The starting design is a 125-residue nanobody that sits against the strands and nearby loops of its target, a lipid/polyisoprenoid-binding YceI-like domain-containing protein from Bacteroidota.

Target sequence: MKKLTLLLIISLTFFQYGNAQRYLTKNGQISFFSDGPLEKIEAQNNQVNSVLDVKSGDFVYKVLMKSFLFEKALMQEHFNENYVESDQFPNATFVGKITNPEAIDFTKPGTYDAIVEGKLTIHGVTKPVKEQGTFQVSTEAIVGKSVFKIKLADYHISIPGAVTGKIAEEIEIRVDVRLDPLKF

Starting design: QVQLQESGGGLVQAGGSLRLSCTTSGFTSDDDVDSWFRQAPGEEREFVGAILNIISSPDYADSVEGRFTISRDNAKNTFYLQMNSLKTEDTAVYYCARDQDIFLFDGGGLVPDVWGQGTQVTVSS

Co-folded model of the target and the binder:
Amino acid sequence: MKKLTLLLIISLTFFQYGNAQRYLTKNGQISFFSDGPLEKIEAQNNQVNSVLDVKSGDFVYKVLMKSFLFEKALMQEHFNENYVESDQFPNATFVGKITNPEAIDFTKPGTYDAIVEGKLTIHGVTKPVKEQGTFQVSTEAIVGKSVFKIKLADYHISIPGAVTGKIAEEIEIRVDVRLDPLKF
Amino acid sequence: QVQLQESGGGLVQAGGSLRLSCTTSGFTSDDDVDSWFRQAPGEEREFVGAILNIISSPDYADSVEGRFTISRDNAKNTFYLQMNSLKTEDTAVYYCARDQDIFLFDGGGLVPDVWGQGTQVTVSS
Repeated sequence: MKKLTLLLIISLTFFQYGNAQRYLTKNGQISFFSDGPLEKIEAQNNQVNSVLDVKSGDFVYKVLMKSFLFEKALMQEHFNENYVESDQFPNATFVGKITNPEAIDFTKPGTYDAIVEGKLTIHGVTKPVKEQGTFQVSTEAIVGKSVFKIKLADYHISIPGAVTGKIAEEIEIRVDVRLDPLKF
Repeated sequence: QVQLQESGGGLVQAGGSLRLSCTTSGFTSDDDVDSWFRQAPGEEREFVGAILNIISSPDYADSVEGRFTISRDNAKNTFYLQMNSLKTEDTAVYYCARDQDIFLFDGGGLVPDVWGQGTQVTVSS
């Protein structure tokens, strides 16, 4: 009786740690910063959707713009109504692939440099992007991290009162997502 | 409520082929997961394969990879399981299933929301 119970426990434990083809999250973190001369602007989104297919290298993000939280409610209202127009363009999306798959072994725990290429859509504007980051692979999950910059003008985002001679404003985007196995 | 209906099961000789169909009662969202499972007598239900609209490649269990192919025809609200090189070990009741919105996944196991009634596949030696 005890030997059968131990065997069942071991079997369940090994099943939970098997390798999956797909990993996802619905609570990924994306933050952004604008280092402007007047005020530091930052926002946090903790409800980011992402899916990674480790076999194909497909990597997708779906980001609800209204889930970005600002310290100041008026800034959040302006962000949604005036800057990104969230009612008309509710989501930012990234659809792309890992382009250095030979450098990454998703079956072996470790930290790997990653290059991801694809199309980033913000404010209804789609641009090709190539960004670097890392994947931290463990037996339980894959953690993806990246820091990169975008120019607001590239996505047709205008900030009222911006200086006319310096229309290209960059924001820094930080990505931190824990992707868990999609098992059946 | 979405409903799923399998068809195409039957008796086939080992080495043969069979195609199962699953007709759905509604549109497929980009976030839906459509899948096939099977259950042999006295065994637990086992994953066979899945297809997601939001990414490009199907996922298969190791035991069927290379022999089975999942495809979808959205105009017909139908997805398929093409089974080639069938073995006696493939004998089971096959179920199609749908998980509505993969982003409702909470880190446990994916448990389909909706199941078909099942169709018997018998592979004779």

Numbering is sequential along each chain, not by an antibody scheme. The binder's CDR1 loop forms a salt bridge with target Lys62, CDR2 lies by target Arg22, Asp53 and Val60, and CDR3 reaches target Leu24 and the tail ending in Phe184. All structures and binding outcomes here are computed, not measured. Each step makes substitutions in the working design, the best binder so far.

## Step 1: Position 103

Q: How would you describe the impact of Phe103→Ser on binding?

A: Negative, by prediction. Phe103 rests against target Leu24, Asn49 and Ser50, and the serine variant cannot be placed reliably. A small polar group probably cannot cover that patch.

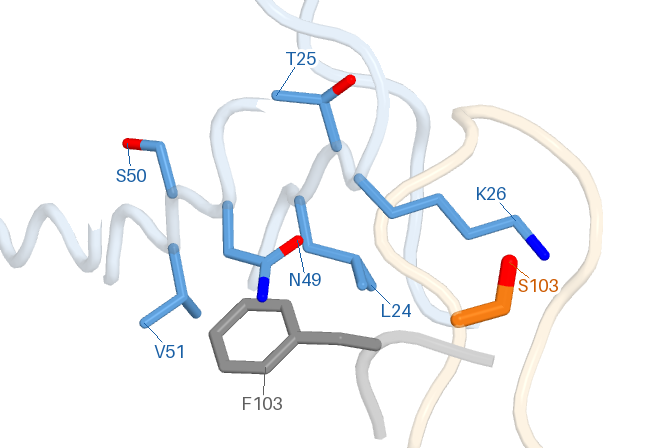
Phe103→Ser overlaid on the earlier pose near target Leu24, Asn49 and Ser50, with the old side chain gray, the new orange and target residues blue. In every panel, a dashed line is a polar contact in that particular model; the text counts only contacts that most of the models share.

## Step 2: Position 109

Q: Where does Gly109→Phe stand relative to the working design?

A: About level in predicted binding. Glycine grazes target Lys183, while the ring lies against Lys183 and Phe184. Binder Phe103 loses target Leu24, perhaps cancelling the gain.

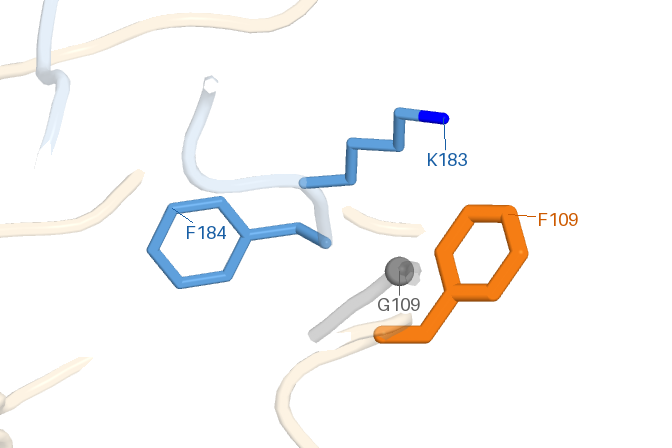
Gly109→Phe beside target Lys183 and Phe184.

## Step 3: Position 102

Q: How would binding shift with Ile102→Gln?

A: It is expected to weaken. Ile102 only brushes target Leu24, yet the variant has no dependable pose. The position may prefer a nonpolar side chain, though so faint a contact explains little.

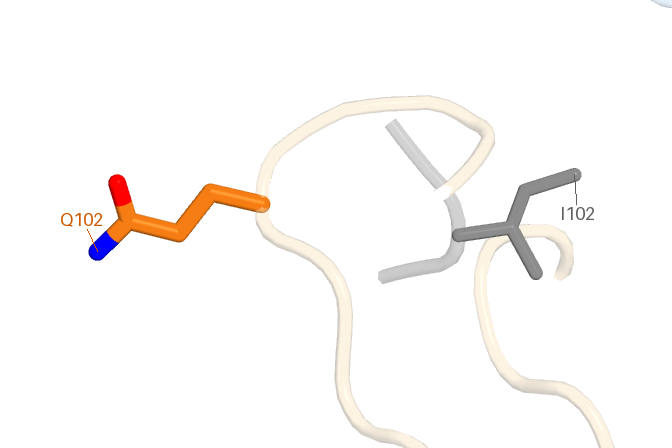
Ile102→Gln overlaid on the earlier pose, with no target residue close enough to draw.

## Step 4: Position 110

Q: What does Leu110→Gly do to binding?

A: It leaves predicted binding about unchanged. Packing against target Leu182 and Phe184 fades, as does a backbone hydrogen bond with Lys183. A new backbone hydrogen bond from binder Phe105 to target Lys26 may compensate.

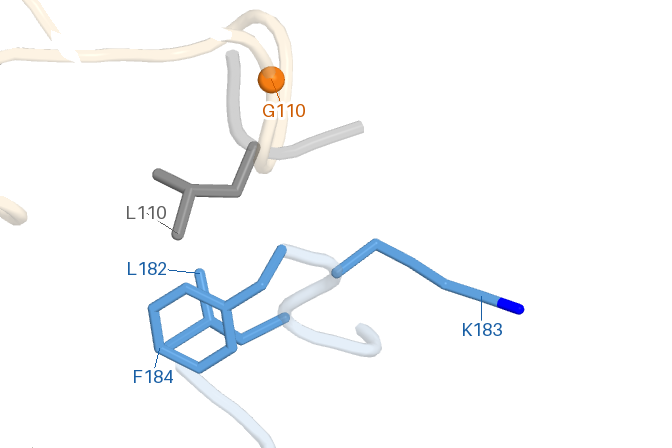
Leu110→Gly beside target Leu182, Lys183 and Phe184.

## Step 5: Position 58

Q: What is the impact of Pro58→Thr?

A: Positive, in the model. This residue's backbone hydrogen bond moves from target Gln21 to Arg22. Binder Asp59 also shifts onto Arg22 and binder Ile55 gains target Phe59, although binder Glu65 loses its salt bridge to target Lys55. Removing the rigid proline plausibly lets CDR2 settle more closely. Thr58 joins the working design.

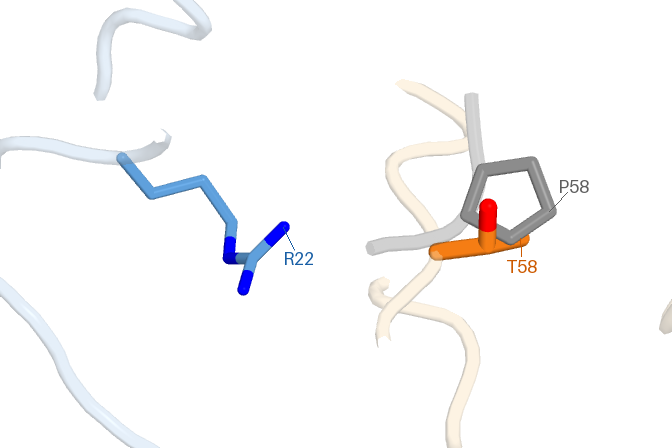
Pro58→Thr beside target Arg22.

## Step 6: Position 32

Q: Where does Asp32→Thr stand against the working design?

A: Roughly level, as computed. Neither side chain makes lasting contact with the target, and the working design keeps Asp32.

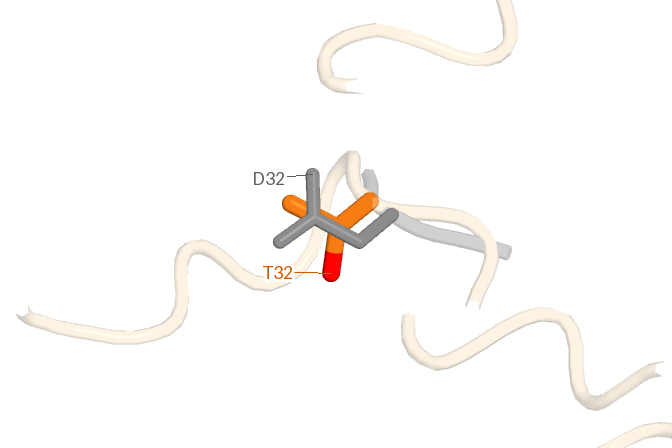
Asp32→Thr, with no target residue close enough to draw.

## Step 7: Positions 55, 59, 102 and 103

Q: How would binding shift with Ile55→Ala, Asp59→Gly, Ile102→Val and Phe103→Leu?

A: It is predicted to weaken sharply, and no reliable pose emerges. All four side chains shrink, putting packing at risk in both loops and removing the acid that pairs with target Arg22. No single substitution can be blamed.

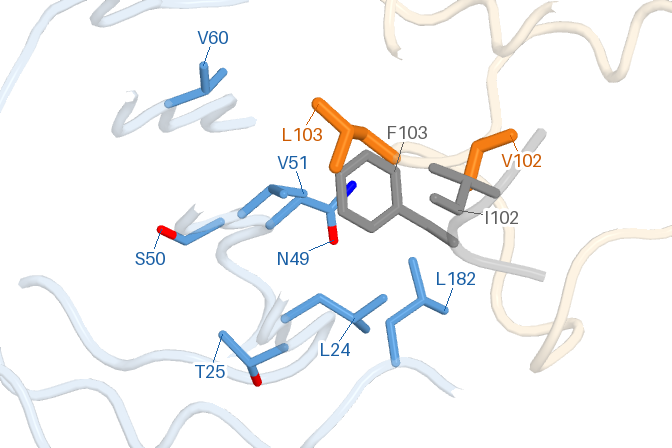
Phe103→Leu and Ile102→Val near target Leu24, Asn49, Ser50 and Leu182.

## Step 8: Position 55

Q: What does Ile55→Tyr do to binding?

A: It impairs modelled binding. Isoleucine nestles among target Val51, Asp53, Phe59 and Val60. Tyrosine hydrogen-bonds to target Arg22 and Asp53 but gives up Phe59 and Val60, while binder Phe103 loses target Leu24. The polar bonds apparently do not repay the lost nonpolar packing.

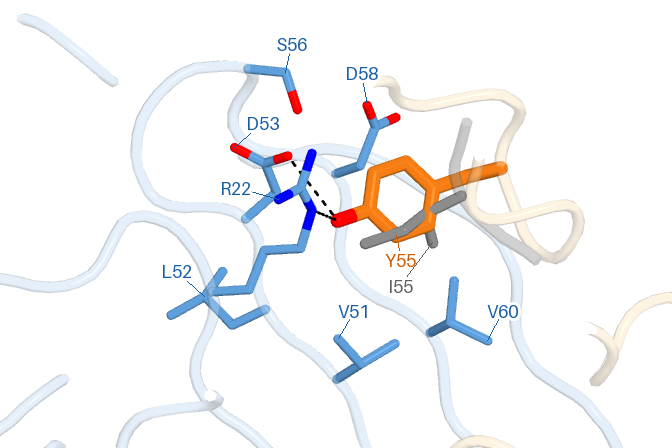
Ile55→Tyr near target Arg22, Val51, Asp53 and Asp58.

## Step 9: Position 55

Q: How would you describe the impact of Ile55→His?

A: Strongly negative, by prediction, with no trustworthy pose. A flat, polar ring probably fits poorly against target Val51, Phe59 and Val60, where the branched isoleucine sits.

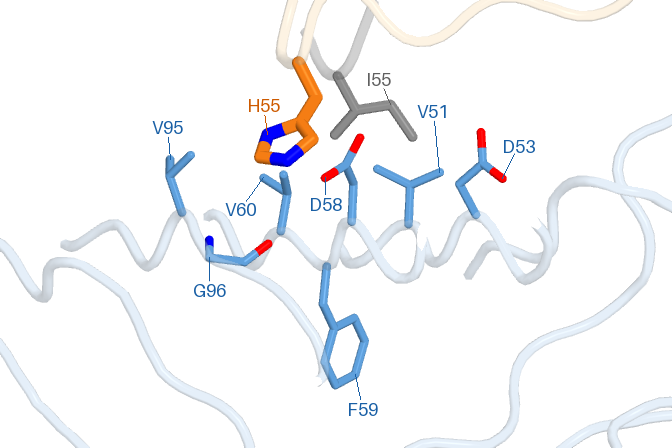
Ile55→His near target Val51, Asp53, Phe59 and Val60.

## Step 10: Positions 31, 33, 102 and 103

Q: Where does a variant with Asp31→Ser, Val33→Lys, Ile102→Val and Phe103→Pro stand?

A: Far behind the working design in predicted binding, and its placement is uncertain. It removes the acid facing target Lys62, puts a charge by target Phe184 and shrinks both side chains on target Leu24. Any of these could contribute.

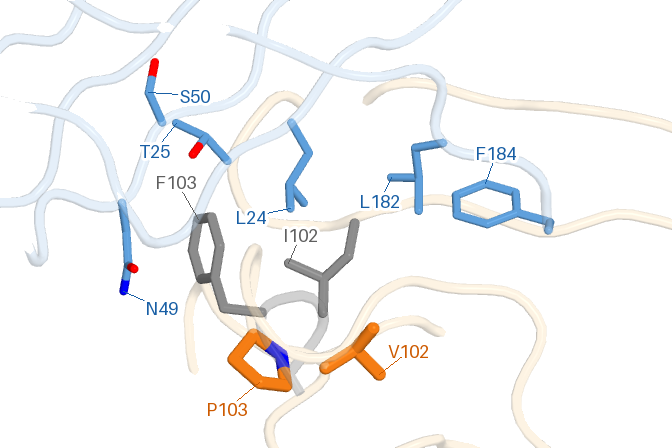
Phe103→Pro and Ile102→Val overlaid on the earlier pose near target Leu24, Asn49, Ser50 and Leu182.

## Step 11: Positions 99, 102, 105 and 109

Q: How would binding shift with Asp99→Val, Ile102→Val, Phe105→Gln and Gly109→Leu?

A: It is expected to strengthen. Position 99 stays off the interface, and Val102 keeps target Leu24 but releases Leu182. Gln105 trades target Leu182 for a backbone hydrogen bond to Lys26, and binder Leu109 leans on target Lys183.

Nearby, binder Asp106 gains a salt bridge to target Lys26, binder Gly108 pairs backbones with target Lys183, and binder Leu110 picks up target Leu182. CDR3 seems to reseat as a whole, and all four substitutions enter the working design.

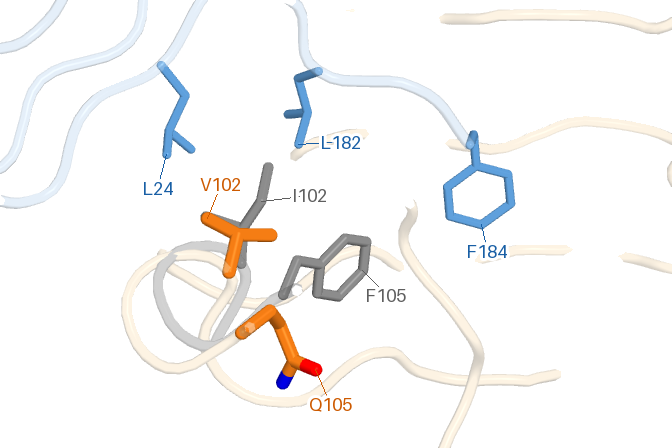
Ile102→Val and Phe105→Gln near target Leu24, Leu182 and Phe184.

## Step 12: Position 55

Q: What does Ile55→Tyr do in this updated design?

A: It again impairs predicted binding. Tyrosine keeps target Val60 this time and adds Asp58, but still loses Phe59. Binder Asp59 also stops packing against target Arg22, and binder Gln105 loses its bond to target Lys26. The ring may be too bulky here.

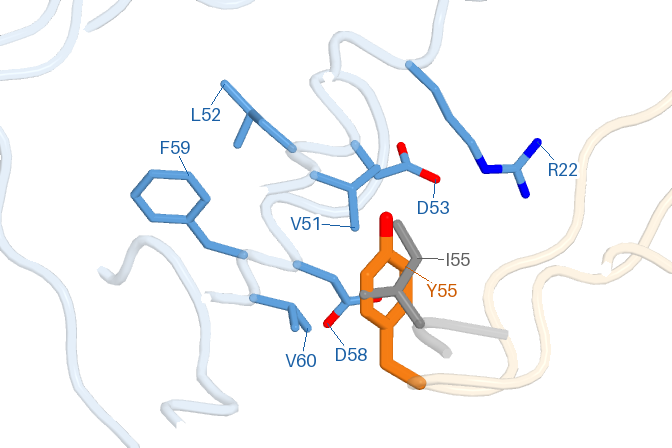
Ile55→Tyr near target Val51, Asp53, Asp58, Phe59 and Val60.

## Step 13: Positions 103 and 104

Q: What is the impact of Phe103→Tyr with Leu104→Ile?

A: Negative, in the model. Tyr103 keeps target Leu24 and Asn49 but exchanges Lys26 and Ser50 for Val51. Position 104 skims target Lys26 either way, and binder Gln105 loses its bond there. The added hydroxyl may displace the ring, but neither substitution is tested alone.

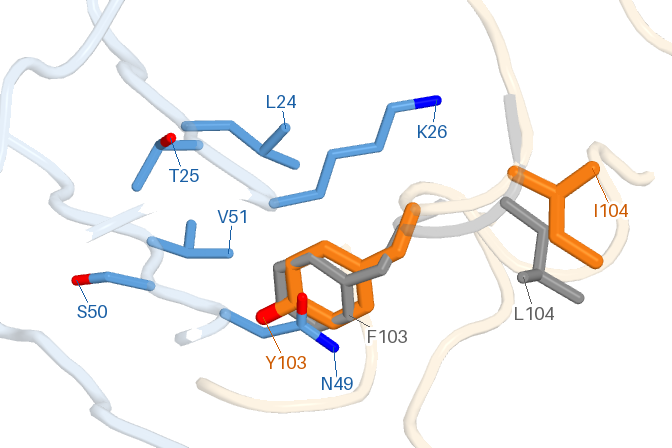
Phe103→Tyr and Leu104→Ile near target Leu24, Lys26, Asn49, Ser50 and Val51.

## Step 14: Position 110

Q: Where does Leu110→Tyr stand relative to the working design?

A: Behind it, as computed. Tyrosine holds on to target Lys183 and Phe184 but loses Leu182, and binder Gln105 lets go of target Lys26. Since glycine is tolerated in the starting design, the trouble may be bulk more than lost packing.

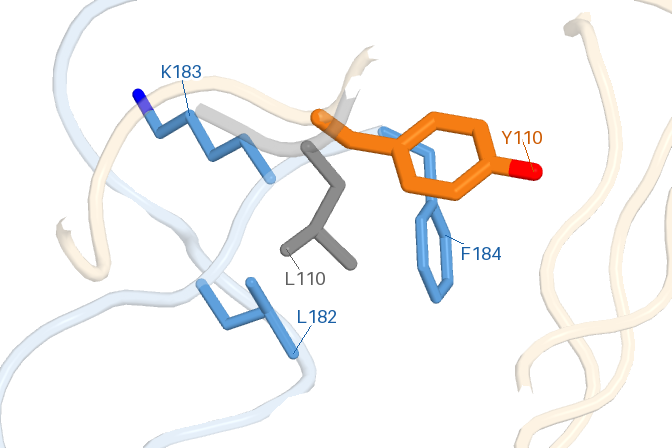
Leu110→Tyr beside target Leu182, Lys183 and Phe184.

## Step 15: Positions 32 and 109

Q: How would binding shift with Asp32→Thr and Leu109→Gln?

A: It is predicted to strengthen. Gln109 still lies along target Lys183, and its amide adds a hydrogen bond to the backbone of Phe184. Binder Leu52 and Val102 gain target Phe184 and Leu182, respectively. Thr32 stays off the interface and makes little difference alone in step 6, so glutamine is the likelier cause. Both are carried forward.

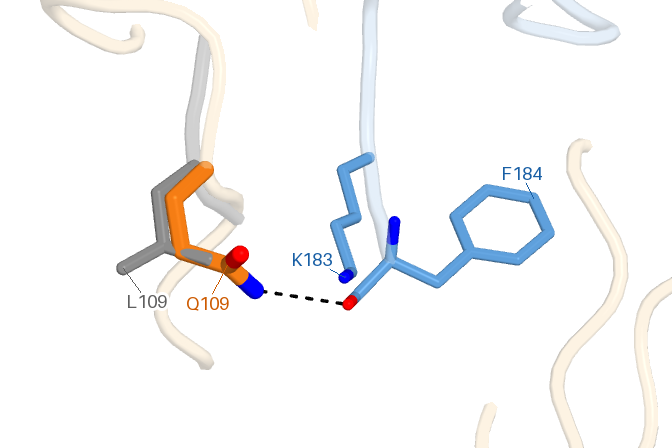
Leu109→Gln beside target Lys183 and Phe184.

## Step 16: Positions 101, 105, 109 and 110

Q: What do Asp101→Asn, Gln105→Ala, Gln109→Arg and Leu110→Gly do together?

A: They impair modelled binding. Arg109 and Gly110 merely graze the target's tail, losing both packing and hydrogen bonds, while positions 101 and 105 have little contact to lose. Loosening both neighbours at once may explain the drop.

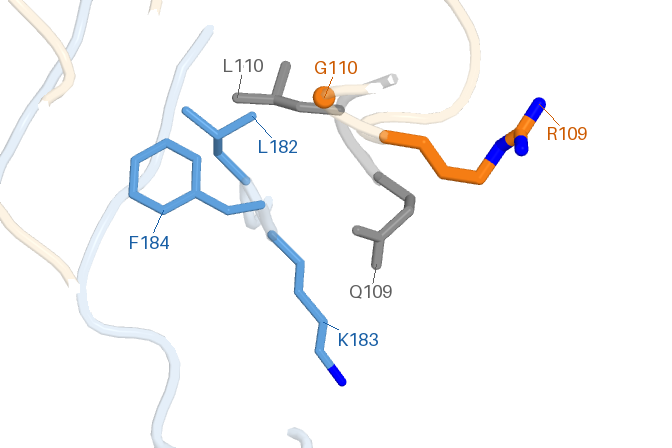
Leu110→Gly and Gln109→Arg beside target Leu182, Lys183 and Phe184.

## Step 17: Positions 50, 59, 103 and 106

Q: How would you describe the impact of Ala50→Leu, Asp59→Gln, Phe103→Ser and Asp106→Tyr?

A: Strongly negative, by prediction, with no convincing pose. The acids that pair with target Arg22 and Lys26 disappear, as does the ring on Leu24, and leucine may crowd target Phe184. Only Phe103→Ser has been tested separately, and it also falls behind.

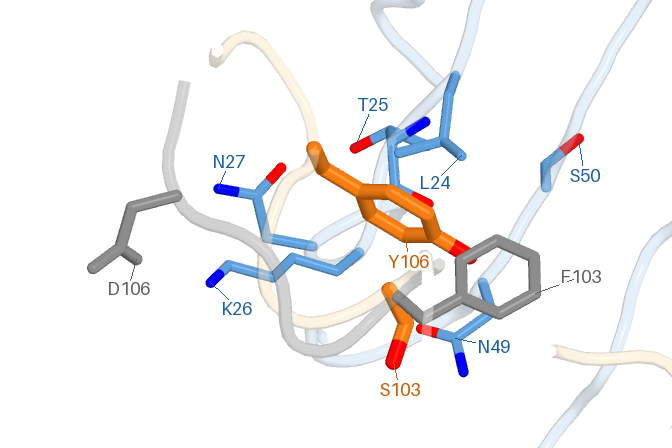
Phe103→Ser and Asp106→Tyr overlaid on the earlier pose near target Leu24, Lys26, Asn49 and Ser50.

## What the predictions favor

The best design is that of step 15, far ahead of the start in predicted binding and with a confidently modelled interface. It carries Asp32→Thr, Pro58→Thr, Asp99→Val, Ile102→Val, Phe105→Gln and Gly109→Gln.

Final design: QVQLQESGGGLVQAGGSLRLSCTTSGFTSDDTVDSWFRQAPGEEREFVGAILNIISSTDYADSVEGRFTISRDNAKNTFYLQMNSLKTEDTAVYYCARVQDVFLQDGGQLVPDVWGQGTQVTVSS

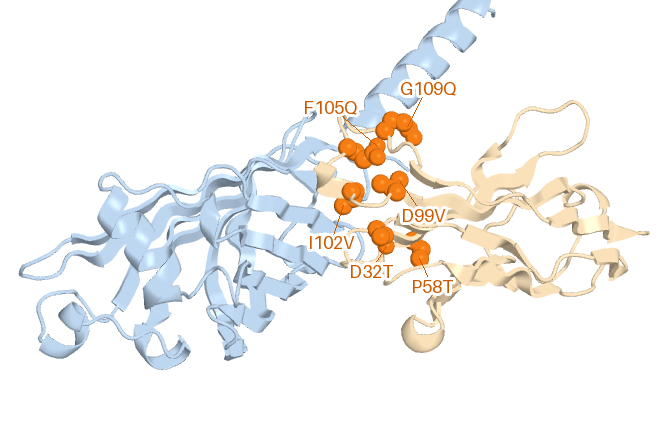
The final complex, with the target pale blue, the binder pale orange and side chains that differ from the start as orange spheres.

The predictions favor nonpolar side chains of matching shape: branched Ile55 against target Val51, Phe59 and Val60, aromatic Phe103 over target Leu24, Asn49 and Ser50, and valine or isoleucine at 102 beside target Leu24. Binder Val33, Phe47, Ala50, Leu52 and Leu110 gather around target Phe184.

Around these, the favored design has Thr58 bonding through the backbone to target Arg22, and Gly108, Gln109 and Leu110 hydrogen-bonding to the backbone of the target's tail. Binder Asp31, Asp59 and Asp106 pair with target Lys62, Arg22 and Lys26, respectively, although none of these acids is tested alone.

The predictions argue against tyrosine or histidine at binder position 55, glutamine at 102, tyrosine at 110, replacing Phe103, and giving up the contacts of 109 and 110 together.